Engineer: The target is a Knr4/Smi1-like domain-containing protein from Streptosporangiaceae, and the binder is a 63-residue minibinder.

Target sequence: MFGTRNWDEVFADLGLRLPADYVAFVERYGSCQFARWLGINDERMLTPEQCALASLSMDHYRDLREDSPEGFTLAMWPEPEGFYPWGSTIDGDYLGWMTVGAPEEWPVMLILHGDQEIEFSETMTEWLVGWASGTRYDSSGFASGAEGHPLICEPWA

Starting design: MKVYKVVLDENGELEFEDLNELYVEEFGDEPMTDEELEELLEVMFENNMSLEDALDFIREKKR

Backbone model:
């Protein structure tokens, strides 16, 4: 599923530029889901109103952090250097970037539904390669989401 | 509708192989319709059928 909006308009509405590898990926494949489990959204599909509400997407994390700041330490965009999600799983895991430095330098952050937070010194596409290869060791159990089936990527709405 | 099998190429990069191209190459038949692609995915993910068996299942159903 492909968004049709101009990236400059989307970035202006979000108040945030996104990394070039993410842009290239969604321009080529659109919104898609891997293994009927890991979804990646084409932010060009967001209306201006939805872009204005994007800062609320991680409000549940902010609530957890307020209640238990020792266990939930991440900043959430638009807080400075905050987490911005680019993907999620049907199990409630979130993949995103810590928005530290220029967009092309942003590391990937995995926030598991079991409350583990794992940072990777990788771009989104590097992370996807590592995940898809099956060679990434992950004691969190996250990599098991793709096991048992060939890795299928299909349109996601 | 485009559905891909995702593999790693010889350079360690993701390669997206169009399932309809794989189907046509394997069987020499007309490509699957969008409805047949949806059914393929259903038998794979809901019925735990392998991709190979799911492709055979769709082919047998088309004949």
């Amino acid at each position: 599923m492909f968004g049709t909006r101009n990236w400059d308009e989307v970035f202006a509405d979000l108040g945030l530029r996104l990394p070039a590898d993410y842009v290239a990926f969604v321009e080529r494949y659109g919104s898609c889901q891997f293994a009927r489990w890991l979804g990646i959204n084409d932010e060009r599909m967001l209306t201006p109103e939805q872009c204005a509400l994007a800062s609320l997407s991680m409000d549940h994390y902010r609530d957890l952090r307020e209640d238990s700041p020792e266990g939930f330490t991440l900043a959430m965009w638009p807080e400075p250097e905050g987490f911005y999600p680019w993907g999620s799983t049907i199990d409630g895991d979130y993949l995103g970037w810590m928005t530290v430095g220029a967009p092309e330098e942003w590391p990937v952050m995995l926030i598991l539904h079991g409350d583990q937070e794992i940072e990777f010194s990788e771009t989104m596409t590097e992370w996807l390669v590592g995940w898809a290869s099956g060679t990434r060791y992950d004691s969190s159990g996250f990599a098991s989401g793709a096991e048992g089936h060939p890795l299928i990527c299909e349109p996601w709405a | 509708m485009k559905v891909y099998k995702v593999v790693l190429d010889e350079n360690g990069e993701l390669e997206f192989e169009d399932l309809n191209e794989l189907y046509v190459e394997e069987f020499g038949d007309e490509p699957m319709t969008d409805e047949e692609l949806e059914e393929l995915l259903e038998v794979m993910f809901e019925n735990n059928m392998s991709l190979e068996d799911a492709l055979d299942f769709i082919r047998e159903k088309k004949r």

How do they fit together?

Analyst: The binder's first strand pairs with a target strand, through backbone hydrogen bonds from Y4 to C153 and V6 to L151. On its second strand, L14 and F16 meet hydrophobic target side chains. Its second helix lays L41, M44 and F45 against the target around R36 and P150 to E154. All structures and binding effects here are computed, and only experiments could confirm them.

Engineer: What does V6S do to the binder?

Analyst: V6 rests against the target's F34 and L151. Serine is predicted to be severely damaging, and no reliable pose emerges. A small polar side chain probably leaves that hydrophobic spot unfilled and supports the strand less well.

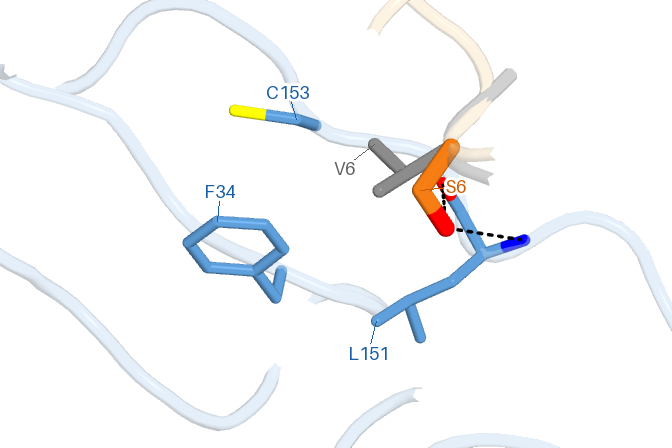
V6S near target F34, L151 and C153, with the old side chain gray, the new one orange and target residues blue. Here and below, any dashes link polar atoms that lie close in one sampled model; the text goes by what most predictions agree on, which may be fewer bonds.

Engineer: How about G12D with F45V?

Analyst: G12 grazes the target's V129, while F45 covers A35, R36, H149 and I152. This design is far inferior by the score. D12 still only grazes V129, and V45 keeps just R36 and I152. Losing the ring's coverage is a plausible cause, though replacing glycine could also strain the binder's hairpin.

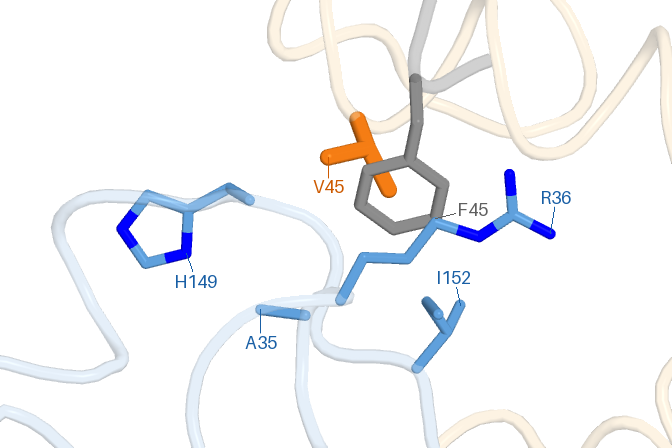
F45V with target A35, R36, H149 and I152.

Engineer: And K5A with F45Y?

Analyst: K5 lightly brushes the target's L151 and I152, and F45 sits as before. The modelled interaction gets weaker. Alanine keeps the light contacts. Y45 hydrogen-bonds to the backbone of R36 and reaches P150, but leaves H149 and I152. The hydroxyl may draw the ring out of position, although the alanine's share is unknown.

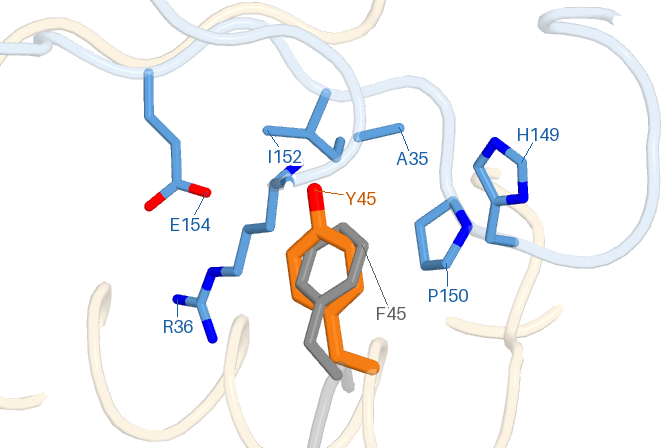
F45Y with target A35, R36, H149, P150, I152 and E154.

Engineer: What happens with F16V?

Analyst: The binder's F16 nestles among the target's F25, Y29, F34 and C153. Valine is predicted to be very harmful, leaving no trustworthy pose. It is probably too short to fill this aromatic pocket.

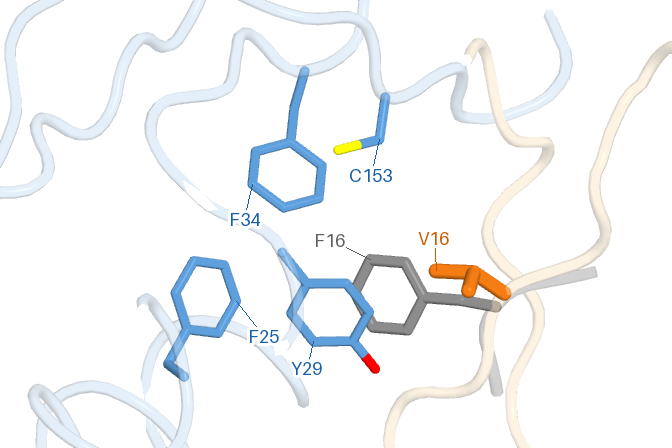
F16V with target F25, Y29, F34 and C153.

Engineer: Suppose F16A and F45V go in together.

Analyst: Those rings occupy the aromatic pocket and the patch around the target's R36, respectively. By the score the design is far inferior, and its placement is uncertain. Both sites lose hydrophobic bulk, but their separate costs cannot be told apart.

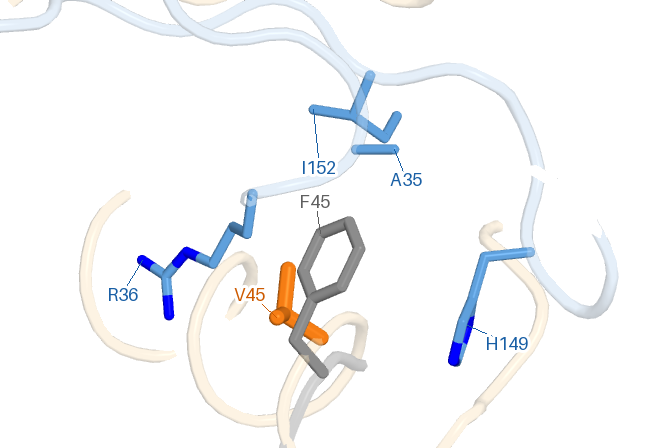
F45V, laid onto the template's pose, with target A35, R36, H149 and I152.

Engineer: What about V6L?

Analyst: Valine's side chain touches the target's F34 and L151. With leucine, the modelled interaction weakens. L6 retains F34 and the backbone bond, but its side chain trades L151 for C153. Taken with serine, this suggests the site needs valine's compact, branched shape as well as its hydrophobicity.

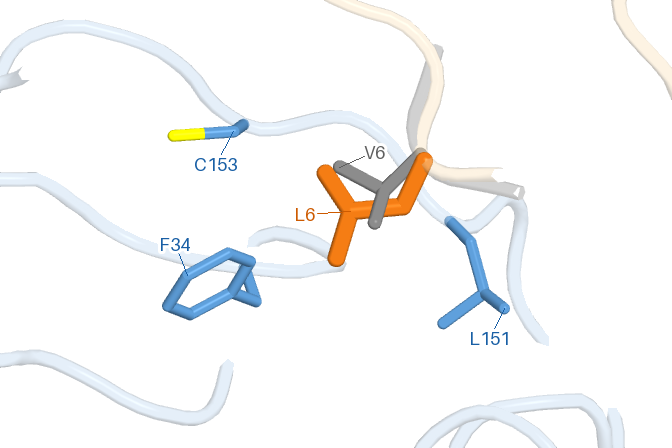
V6L with target F34, L151 and C153.

Engineer: What does E26K do?

Analyst: E26, on the binder's first helix, has no lasting contact with the target. The change is predicted to be helpful, so this design becomes the template. K26 makes no lasting contact either, though K5 now rests on the target's P150. Reversing a charge might ease repulsion from an acidic target, but the contacts do not explain the gain.

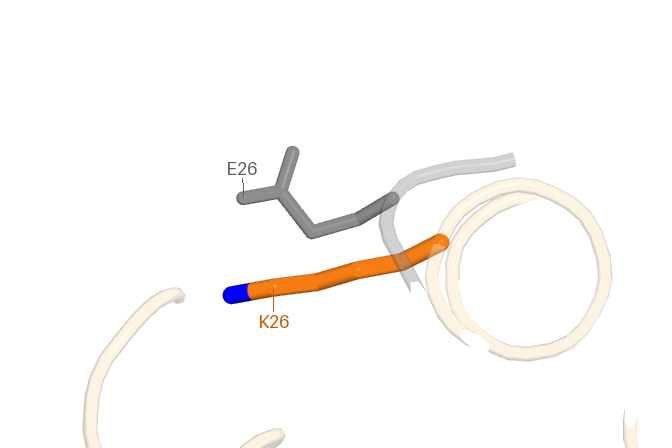
E26K, with no target residue close enough to draw.

Engineer: How does that template take G12F with E38Y?

Analyst: G12 skims the target's V129. The binder's E38 forms a salt bridge with R36, while lying near the like-charged E154. The pair is predicted to be highly damaging, with no dependable pose. Removing the salt bridge or crowding the hairpin could each be responsible.

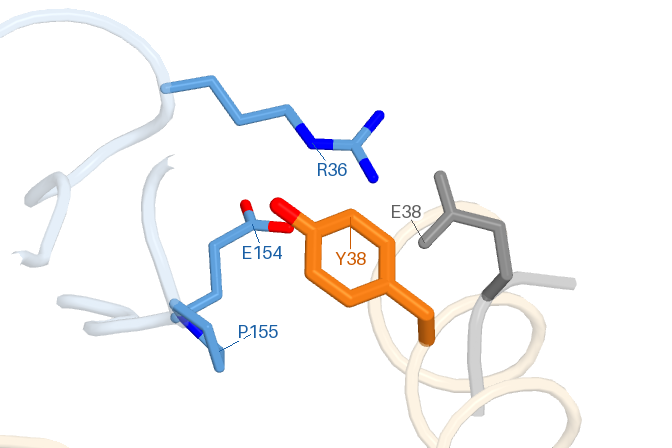
E38Y, laid onto the template's pose, with target R36, E154 and P155.

Engineer: And F45K alone?

Analyst: In this template, F45 lies against the target's A35, R36 and I152. The modelled interaction gets much weaker. K45 finds no stable contact, and the binder's M44 loses I152. Lysine probably suits the patch poorly because it replaces a flat hydrophobic face with a positive charge near arginine.

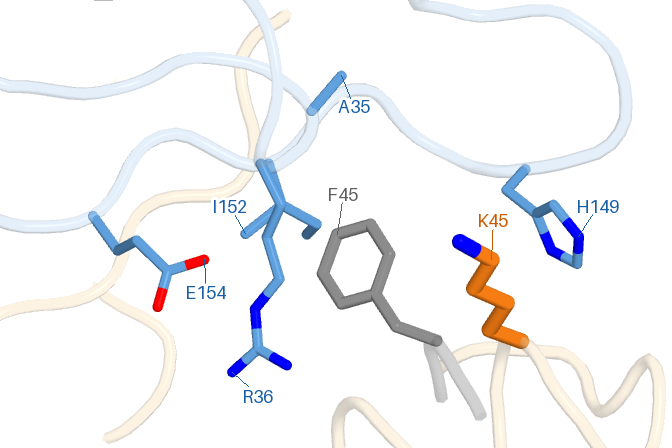
F45K with target A35, R36, H149, I152 and E154.

Engineer: What comes of V3Y with F45W?

Analyst: V3 touches the target's E154, and F45 again has A35, R36 and I152. The result is inferior by the score. Y3 adds P155, but W45 loses I152, and the hydrogen bond from the binder's M44 to H149 disappears. Tryptophan may be too bulky to seat well, though either change could be at fault.

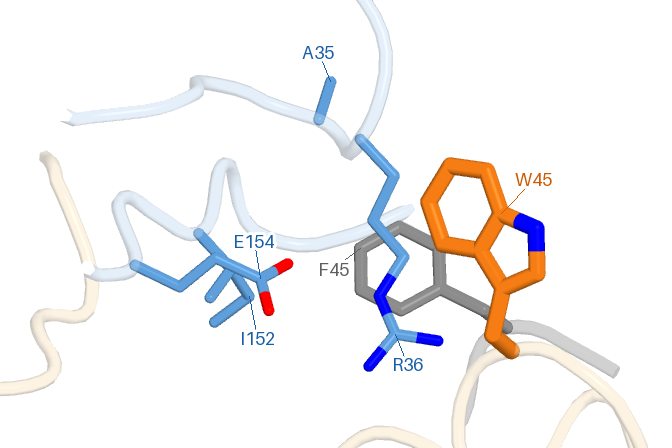
F45W with target A35, R36, I152 and E154.

Engineer: How does N48L fare?

Analyst: N48, in a binder loop, hydrogen-bonds to the target's H149. Leucine is predicted to be harmless but no improvement, so the template stays. L48 has no persistent contact, and M44's bond to H149 goes too. These bonds at the rim apparently add little, perhaps because water can replace them.

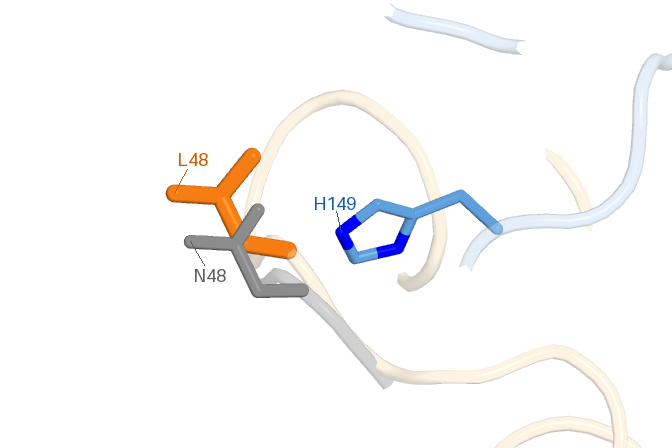
N48L with target H149.

Engineer: What about Y4L with V6N?

Analyst: Y4 leans on the target's Y29 and V6 on F34 and L151, and both take part in the strand pairing. The modelled interaction becomes far weaker, and the binder shifts. L4 takes over the backbone bond to L151 and touches A132, the binder's K2 pairs with C153, and N6 is left without a regular partner. The strand has slipped by two residues, perhaps to put leucine where polar asparagine fits poorly.

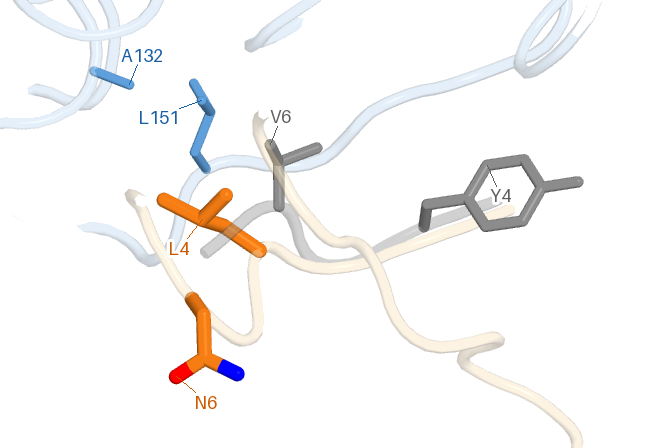
Y4L and V6N, with the old binder laid onto the new pose, near target A132 and L151.

Engineer: And E13L with M44Q?

Analyst: E13 just brushes the target's V129. M44 lies on P150 and I152, with a backbone hydrogen bond to H149. Together the changes are predicted to be very harmful. L13 has no lasting contact, Q44 keeps only P150, and the binder's F45 loses A35 and I152. Polar glutamine may unsettle the helix's hydrophobic face, but its effect is not isolated.

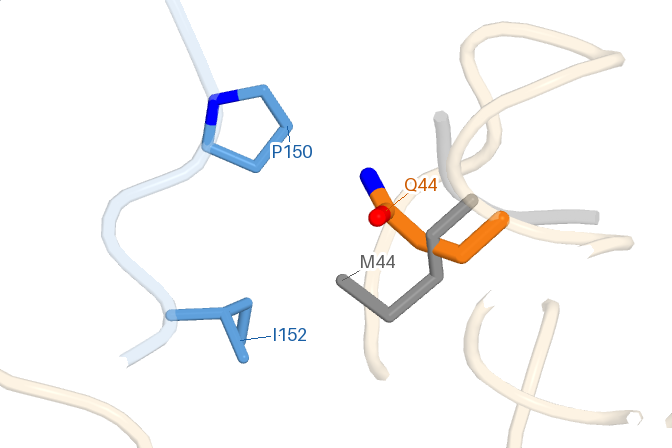
M44Q with target P150 and I152.

Engineer: What if F16L and F45L are combined?

Analyst: F16 fills the pocket of F25, Y29, F34 and C153, and F45 covers A35, R36 and I152. This design is far inferior by the score. L16 gains a backbone hydrogen bond to Y29 but loses F25 and F34, while L45 touches only R36 and H149. Leucine seems unable to match a ring's broad surface at one or both sites.

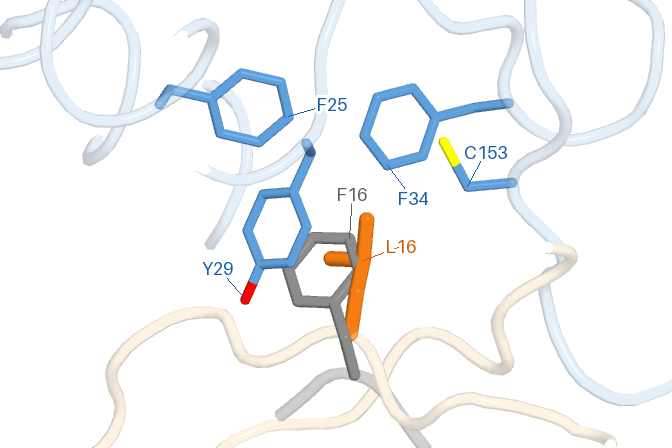
F16L with target F25, Y29, F34 and C153.

Engineer: How about K5N with E13D?

Analyst: K5 rests on the target's P150, and E13 has only its faint contact with V129. The modelled interaction gets stronger, and both changes enter the template. N5 lies against I152, while D13 makes no regular contact. The binder's L41 gains I152 and F45 gains P150, although M44's bond to H149 is lost. The helix may settle better beside a shorter residue 5, but neither change can claim the credit alone.

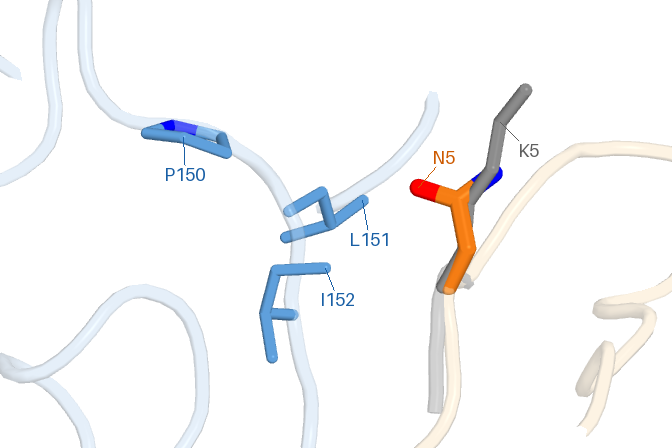
K5N with target P150, L151 and I152.

Engineer: On that template, what do L14E and F16W do?

Analyst: L14 sits against the target's L128 and V129, next to F16 in its pocket. The combination is predicted to be severely damaging. W16 keeps the same pocket partners, but E14 loses L128, and the binder's V6 loses F34. A charge against a hydrophobic helix face is a likely cost, and the larger ring may also displace its neighbours.

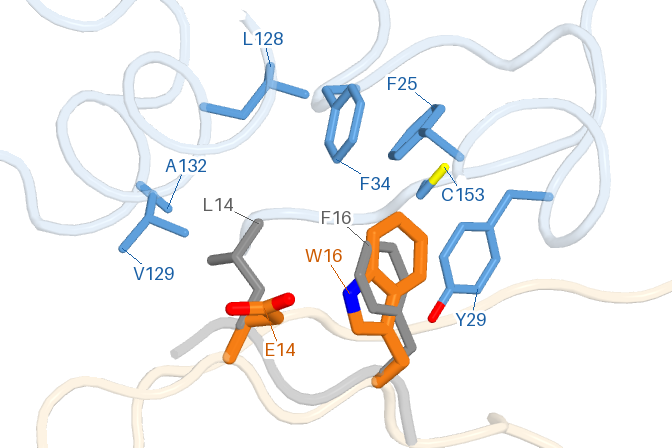
F16W and L14E with target F25, Y29, F34, L128, V129, A132 and C153.

Engineer: And L41V?

Analyst: L41 touches the target's I152. Valine is predicted to be tolerated, with about the same result, and is not carried forward. V41 still reaches I152, and the binder's E42 gains a salt bridge with R36. A smaller hydrophobic residue seems sufficient here.

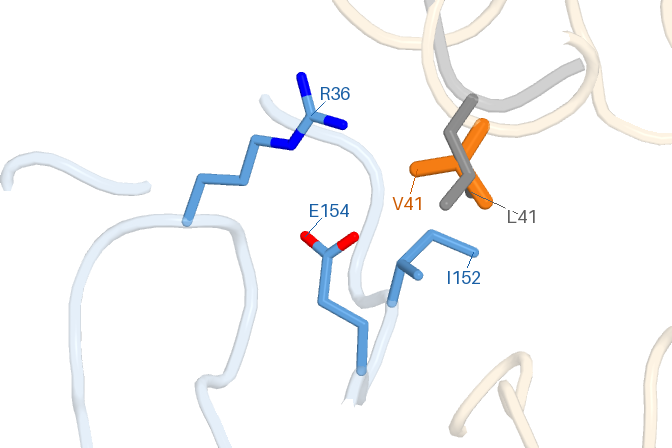
L41V with target R36, I152 and E154.

Engineer: Which design is best overall?

Analyst: The one carrying K5N, E13D and E26K. It is far superior to the start by the score, and its interface is modelled with confidence.

Final design: MKVYNVVLDENGDLEFEDLNELYVEKFGDEPMTDEELEELLEVMFENNMSLEDALDFIREKKR

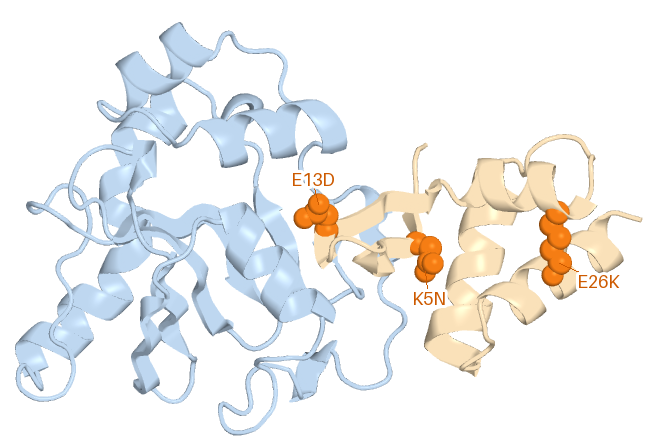
The whole final complex, with the target pale blue, the binder pale orange and side chains that differ from the start as orange spheres.

Engineer: So what does this target want from a binder?

Analyst: The predictions favor a strand paired with the target's L151 and C153 through binder positions 6 and 4, flanked by well-fitted hydrophobic side chains. The clearest preferences, from single changes, are valine at 6 against F34 and L151, phenylalanine over valine at 16 in the aromatic pocket, and phenylalanine over lysine at 45 beside A35, R36 and I152. Paired changes suggest, less firmly, keeping Y4 on Y29, L14 on L128 and V129, and M44 on P150 and I152, along with G12 and the E38 salt bridge.

Positions 41 and 48 have some latitude, and the predicted gains come from polar positions outside the hydrophobic core: lysine at 26, and asparagine at 5 together with aspartate at 13. The predictions argue against putting polar or charged side chains on the hydrophobic patches, shrinking either phenylalanine, or assuming that a larger ring or an extra hydrogen bond will make up for a poorer fit.